# Shaping a minibinder for SecB

SecB is a chaperone of bacterial protein export, and this target comes from an unclassified Sphaerochaeta. The site consists mainly of a strand and a neighbouring loop. A 79-residue minibinder pairs its first strand with the target's strand and lays its second helix against the loop.

Target sequence: MGIPIKNIFITELSFQRAPEVSTPLKYSFKVQIGSSVDEDKKTAQVNLKLELSETTKKEVTLTCCMIGLFDITEKDEMPISLDEFLSINAPALVFPYLRETVTNITLHSGINPIFIPTINFKEIRDKKQEEAPDKSKE

Starting binder: MEVEFEWEYDEKNEIFIFTLQGRRFRFDVKTGRLANEETGASMQVPPAVLANAKYPMEKFAAVVDWAQESEEFKKAFGL

Folding the sequences together gives this model.
């Protein structure tokens, strides 16, 4: 029950690696999460944009943009707000597909496959709220 | 909303270095030990966390996932 996922799809995918990759490898990734709502169609989307790179010499780079579409017809029957769902639950439902895409590409590329860790979207939302509204304490 | 994560992998020694919750950790794939590099505190990662992982990076990802939800991890490292 809840808000069913309608579709998950990739809108951008690029991968590059050097013919020879140095060691040790230092990697970083950034994931940008956004959302939007279409009230007329009763849908919401979450977009995840991953940027991953080897940071010393840029010998490996990967970009993947992914969209999850959700049916929000029954949003008023949820125990949480749509805003909370779109910032926590929805990206958490899409992220495993993004993780799998990264692993599949790197596995086929002849480097040690990359498994990106789980992101705690609730923790990120909680930190953002703590930074903004701090007027209630005295 | 944006999330960043960084790690370093020393393939020869099979050591991961990473930051979690503002603290720097070392995970030794060969021994299964996890240590806070700043305090020297360490613990054995439970074997069940690593049991189904084949690749070193897969084991590392499992450790990070487990650490984020583990009371044992929080207690061991004063979090």

All structures and binding changes here are computational predictions, not observations. Each trial mutates the working design, the best binder so far, and is compared with it.

## The paired strand and the helix

Trial 1 is E6R/E8Q/E58V. Binder Glu6 rests on target Ser28, Glu8 grazes target Pro24, Leu25 and Lys26, and Glu58 lies against target Phe115. What is the consequence for target engagement?

Prediction: Probably much weaker engagement. No reliable bound structure emerges, and the three mutations cannot be judged separately.

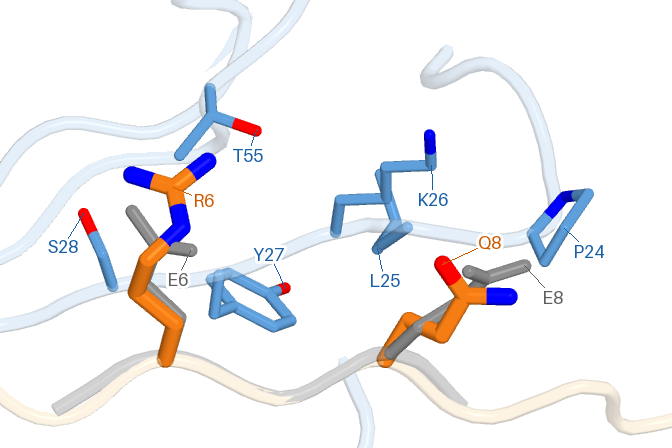
E6R/E8Q near target Pro24 to Ser28, with old side chains gray, new ones orange and target residues blue. Here and below, any dashes link polar atoms that lie close in one sampled model; a bond that most other predictions lack is treated as absent in the text.

Trial 2 is E4S/M57Q/K75R. Binder Glu4 touches target Lys30, Met57 sits on target Ile114 and Phe115, and Lys75 makes no lasting contact. What happens to binding?

Prediction: Binding increases, and this becomes the working design. Ser4 still touches target Lys30, while Gln57 keeps Ile114 and leaves Phe115. A polar amide may suit this edge of the loop, though no single mutation can take the credit.

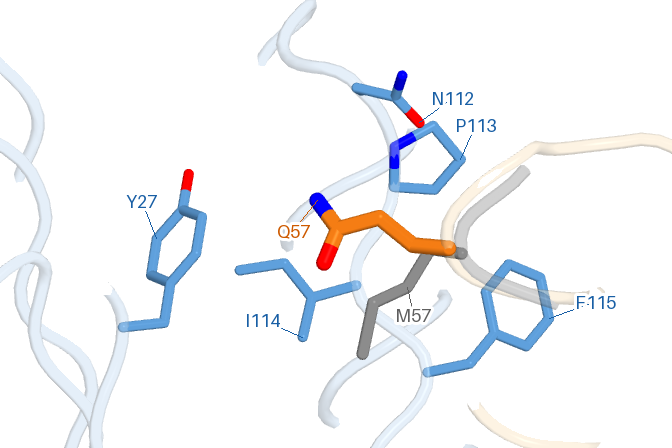
M57Q beside target Tyr27 and Asn112 to Phe115.

Trial 3 is A61G, at a binder helix residue that meets target Phe115. Would you expect it to destabilise the complex?

Prediction: Yes, severely, leaving no dependable binding mode. Glycine probably costs both a snug methyl contact and some helix stability.

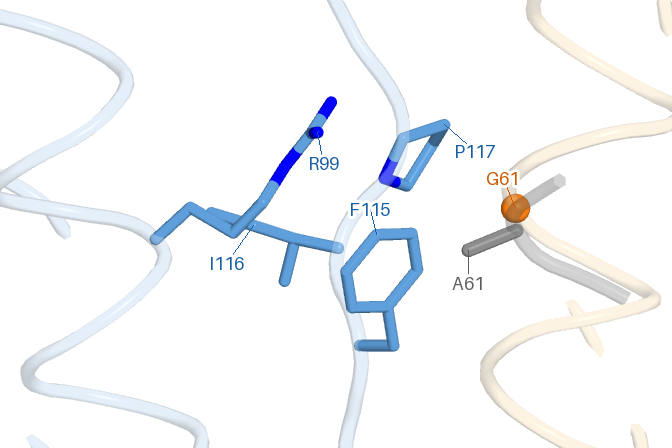
A61G near target Phe115 and Pro117.

Trial 4 is V3N/E6L/E11K. Binder Val3 pairs its backbone with target Val31 and nestles against Ile119 and Ile124. Binder Glu6 touches target Ser28, and Glu11 skims target Thr23 and Asn112. Does this variant bind more poorly?

Prediction: Yes, far more poorly, with no convincing complex. Placing polar asparagine against two isoleucines is a plausible cause, but the other mutations may contribute.

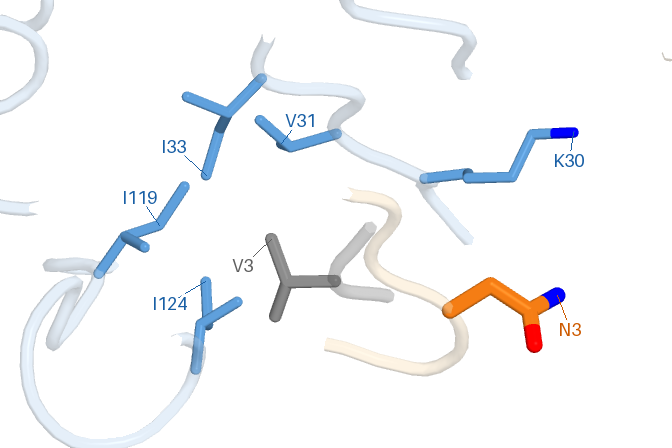
V3N among target Val31, Ile119 and Ile124.

## Polar contacts on strand and helix

Trial 5 is E2L. Binder Glu2 lies against target Lys30 and Gln32. How does engagement respond?

Prediction: It probably weakens. Leu2 retains only the Gln32 contact, suggesting that an acidic side chain is a better neighbour for the target's lysine.

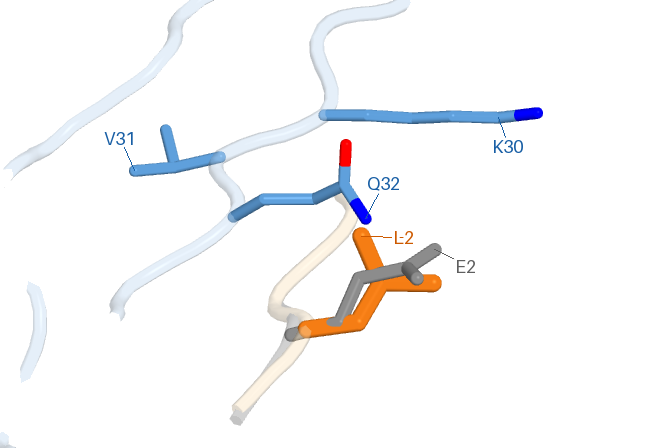
E2L beside target Lys30 and Gln32.

Trial 6 is D65Q. Binder Asp65 forms a salt bridge with target Arg99 and hydrogen bonds to the backbone and side chain of target Thr118. What does the swap do to binding?

Prediction: Binding decreases. Gln65 still touches Thr118 and bonds to its side chain, but the backbone bond and salt bridge disappear. The longer, neutral residue seems to fit less well.

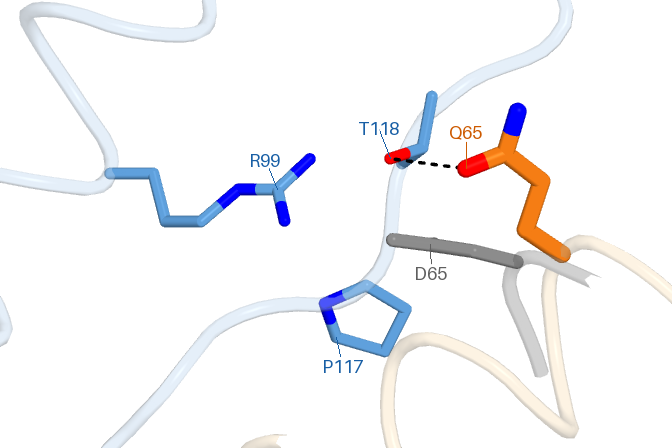
D65Q with target Arg99 and Thr118.

## Around the target's aromatic rings

Trial 7 is W7I/P56G/E58G. Binder Trp7 pairs with the backbone of target Tyr27 and contacts Tyr27, Phe29 and Ile114. Binder Pro56 has no steady partner, and Glu58 touches target Phe115. Is the complex destabilised?

Prediction: Yes, greatly, and no trustworthy bound arrangement remains. Losing the broad ring could leave a gap, while two glycines could loosen the helix.

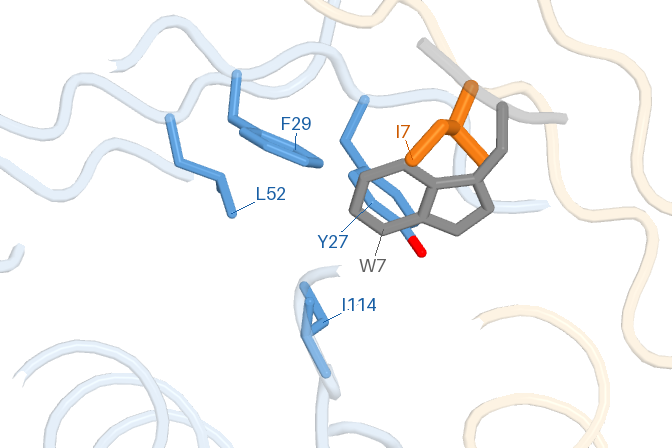
W7I among target Tyr27, Phe29 and Ile114.

Trial 8 is F5Y. Binder Phe5 shares a backbone hydrogen bond with target Phe29 and presses against Phe29 and Pro117. Is the variant a poorer binder?

Prediction: Yes, it binds more weakly. The contacts are unchanged and offer no explanation, though the hydroxyl may be awkward in these nonpolar surroundings.

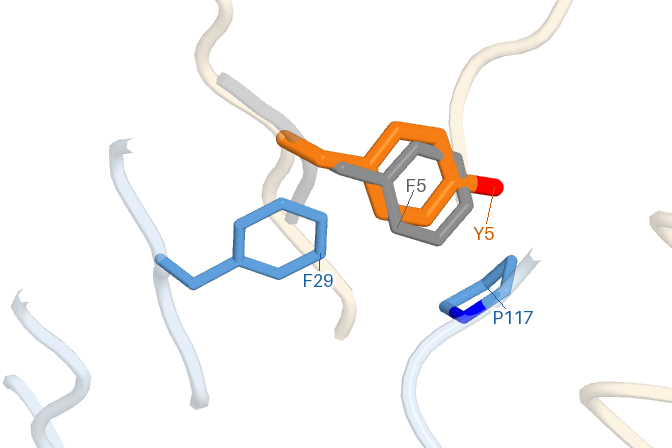
F5Y against target Phe29 and Pro117.

Trial 9 is E58L, replacing the binder glutamate that lies on target Phe115. What follows for engagement?

Prediction: Probably much weaker engagement. Leu58 still touches Phe115, binder Gln57 moves from target Ile114 to Phe115, and binder Trp7 picks up target Ser28. The rearrangement may be costly, or this position may need a water-friendly tip.

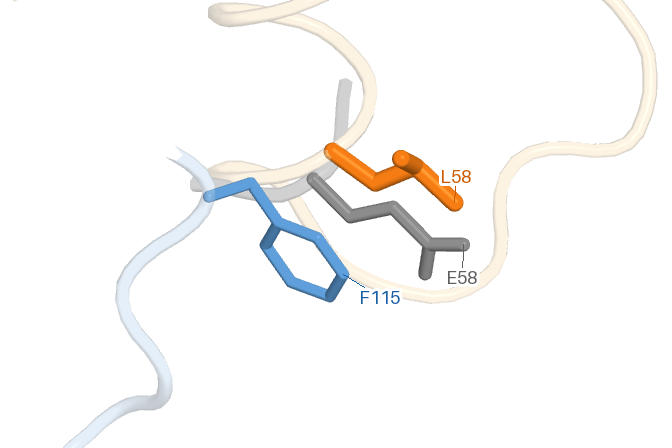
E58L beside target Phe115.

Trial 10 is F5I/E6K/E8D. Binder Phe5 sits on target Phe29 and Pro117, Glu6 meets target Ser28, and Glu8 brushes target Pro24 to Lys26. How does binding change?

Prediction: Binding decreases, and the binder shifts. Ile5 pairs with target Val31 and touches Ile119, Lys6 meets target Lys30, and Asp8 bonds to target Ser28. Binder Met1 loses its backbone bond to target Ile33. The strand appears to have slipped by two residues into a less favorable pairing.

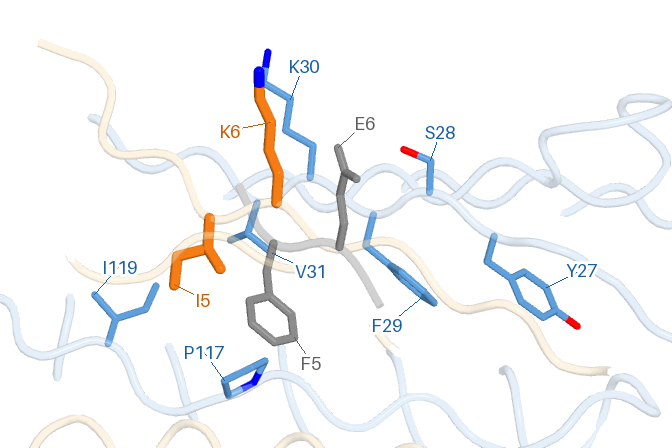
F5I/E6K along target Tyr27 to Val31, with Pro117 and Ile119.

Trial 11 is Q57L. Binder Gln57 rests on target Ile114. Should we expect a less stable complex?

Prediction: Yes, much less stable, although Leu57 keeps Ile114 and adds target Asn112. Alongside trial 2, this suggests that a polar side chain suits the position better than a greasy one.

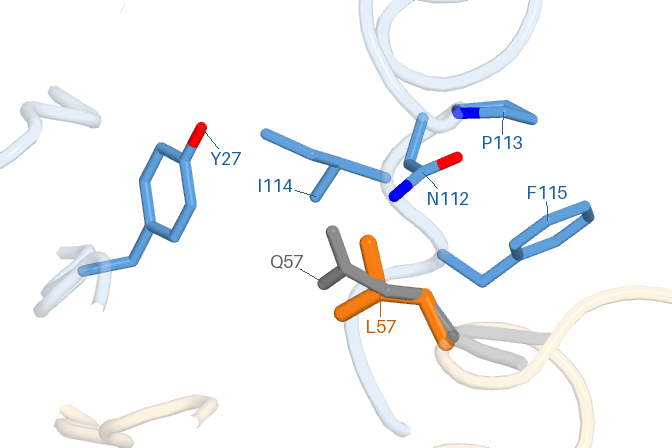
Q57L near target Asn112 and Ile114.

Trial 12 is F5L/Y55W/V64R. Binder Phe5 touches target Phe29 and Pro117, Tyr55 covers target Pro113 and Phe115, and Val64 meets target Pro117. Does this bind more poorly than the working design?

Prediction: Yes, by a wide margin, with no well-defined complex. The bulkier tryptophan and arginine might crowd the target's loop, but their effects cannot be separated from the leucine's.

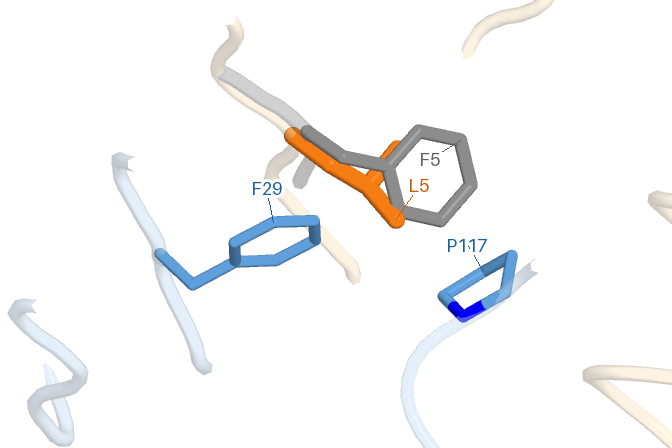
F5L beside target Phe29 and Pro117.

## Along the binder's first strand

Trial 13 is F5I alone, again replacing the ring that faces target Phe29 and Pro117. What is the effect on engagement?

Prediction: Probably weaker engagement. Ile5 again pairs with target Val31 and touches Ile119, so this mutation suffices to move the strand. Branching next to the backbone may fit the original spot poorly.

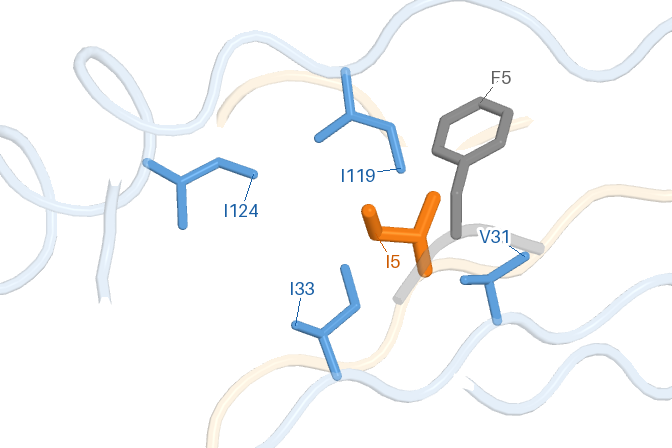
F5I near target Val31 and Ile119, with the old binder laid onto the new pose.

Trial 14 is Y9F. Binder Tyr9 makes a backbone hydrogen bond with target Leu25. What happens to binding?

Prediction: Binding increases, and Y9F joins the working design. Phe9 keeps the bond and contacts target Asn112. Binder Gln57 gains a hydrogen bond to that asparagine's backbone, and binder Met1 reaches target Phe121. Removing the hydroxyl may let the ring settle closer to the loop.

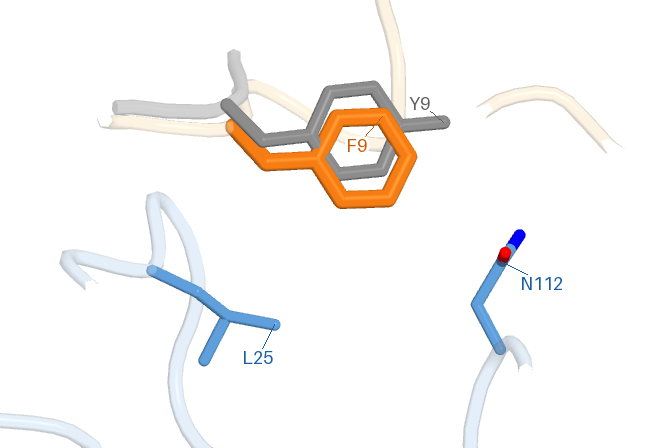
Y9F with target Leu25 and Asn112.

Trial 15 is F5M, another substitution for the binder ring on target Phe29 and Pro117. Would it destabilise the complex?

Prediction: No, the complex is likely stabilised, and F5M is carried forward. Met5 preserves the backbone bond and both contacts. Binder Phe9 now leans on target Leu25, and binder Ala61 on target Pro117, although Asp65 loses its salt bridge to target Arg99. Flexible, unbranched methionine may fill the space while letting its neighbours close in.

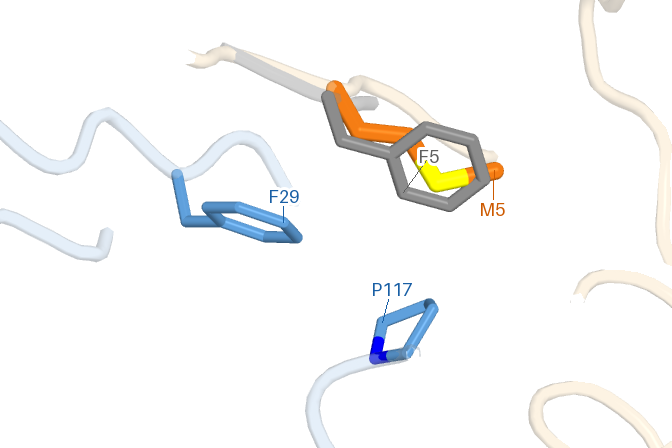
F5M against target Phe29 and Pro117.

Trial 16 is V3G. Binder Val3 pairs with target Val31 and touches Ile119 and Ile124. Is binding poorer with glycine?

Prediction: Yes. The backbone bond survives, but both isoleucine contacts vanish. Gains elsewhere, including a salt bridge from binder Glu6 to target Lys26, apparently cannot replace that hydrophobic packing.

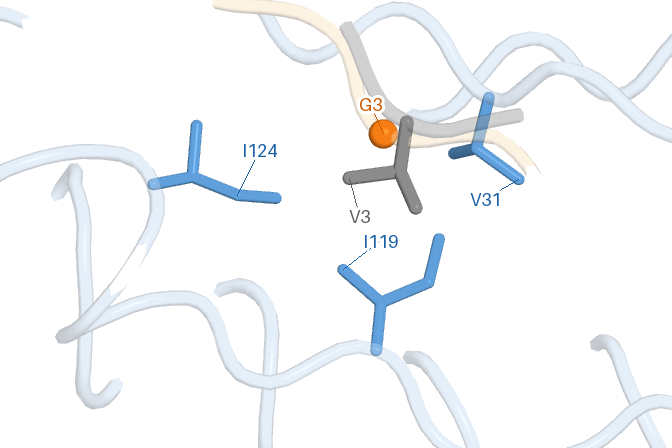
V3G near target Val31, Ile119 and Ile124.

Trial 17 is V3G/E11P/K30R. Binder Val3 meets the same isoleucines, Glu11 grazes target Thr23, Leu25 and Asn112, and the binder's own Lys30 has no persistent target contact. How does engagement fare?

Prediction: It is probably far weaker. Gly3 keeps only its backbone bond and Pro11 touches target Thr23. Binder Met1 reaches target Arg125, and the bridge from binder Asp65 to target Arg99 returns. Proline may strain the binder's loop, compounding the lost valine.

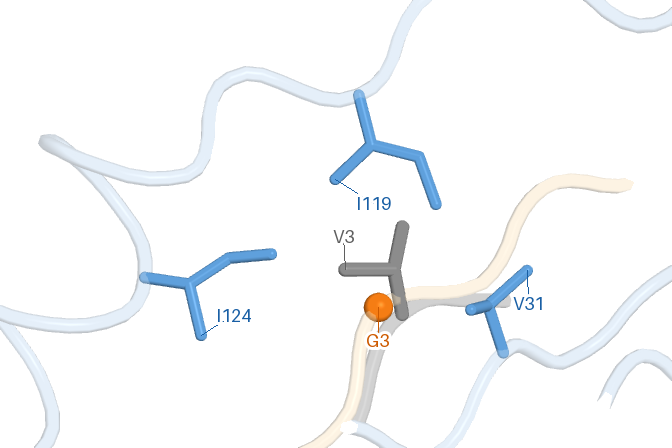
V3G, from V3G/E11P/K30R, with target Val31, Ile119 and Ile124.

Trial 18 is V3G/E11P/K54R. Binder Val3 and Glu11 start as before, and Lys54 has no stable contact with the target. What becomes of binding?

Prediction: Binding falls sharply, with the same contact changes as in trial 17. That points to the shared V3G/E11P pair, although E11P is never tested alone.

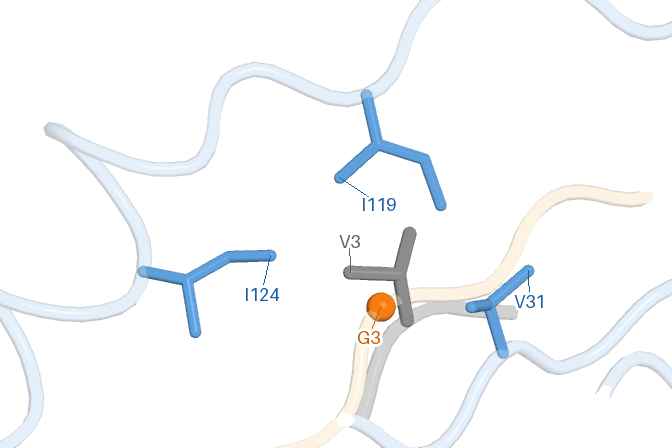
V3G, from V3G/E11P/K54R, with target Val31, Ile119 and Ile124.

## The whole interface

The best design comes from trial 15. It carries E4S/F5M/Y9F/M57Q/K75R and is predicted to bind far better than the start, with a confidently modelled interface.

Final binder: MEVSMEWEFDEKNEIFIFTLQGRRFRFDVKTGRLANEETGASMQVPPAVLANAKYPQEKFAAVVDWAQESEEFKRAFGL

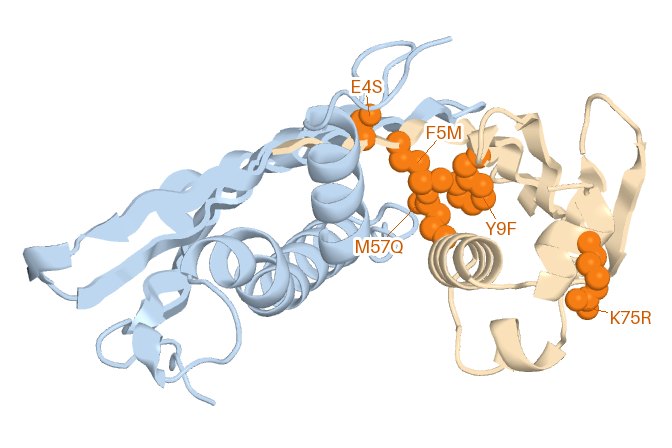
The final complex, with the target pale blue, the binder pale orange and side chains that differ from the start as orange spheres.

The predictions favor a binder strand whose positions 1, 3, 5, 7 and 9 pair with target Ile33, Val31, Phe29, Tyr27 and Leu25. Its side chains are hydrophobic: Met1, Val3 against the isoleucines, flexible Met5, broad Trp7 and Phe9 without a hydroxyl. On the strand's other face, glutamate is preferred to leucine at position 2.

Against the target's loop, the predictions favor polar binder residues Gln57 and Glu58, small Ala61 on target Phe115 and Pro117, and Asp65 bonded to target Thr118. The salt bridge to target Arg99 appears dispensable. They disfavor glycine at binder positions 3 and 61, tyrosine or isoleucine at 5, and leucine at 57 or 58, even though both of those positions face hydrophobic target residues.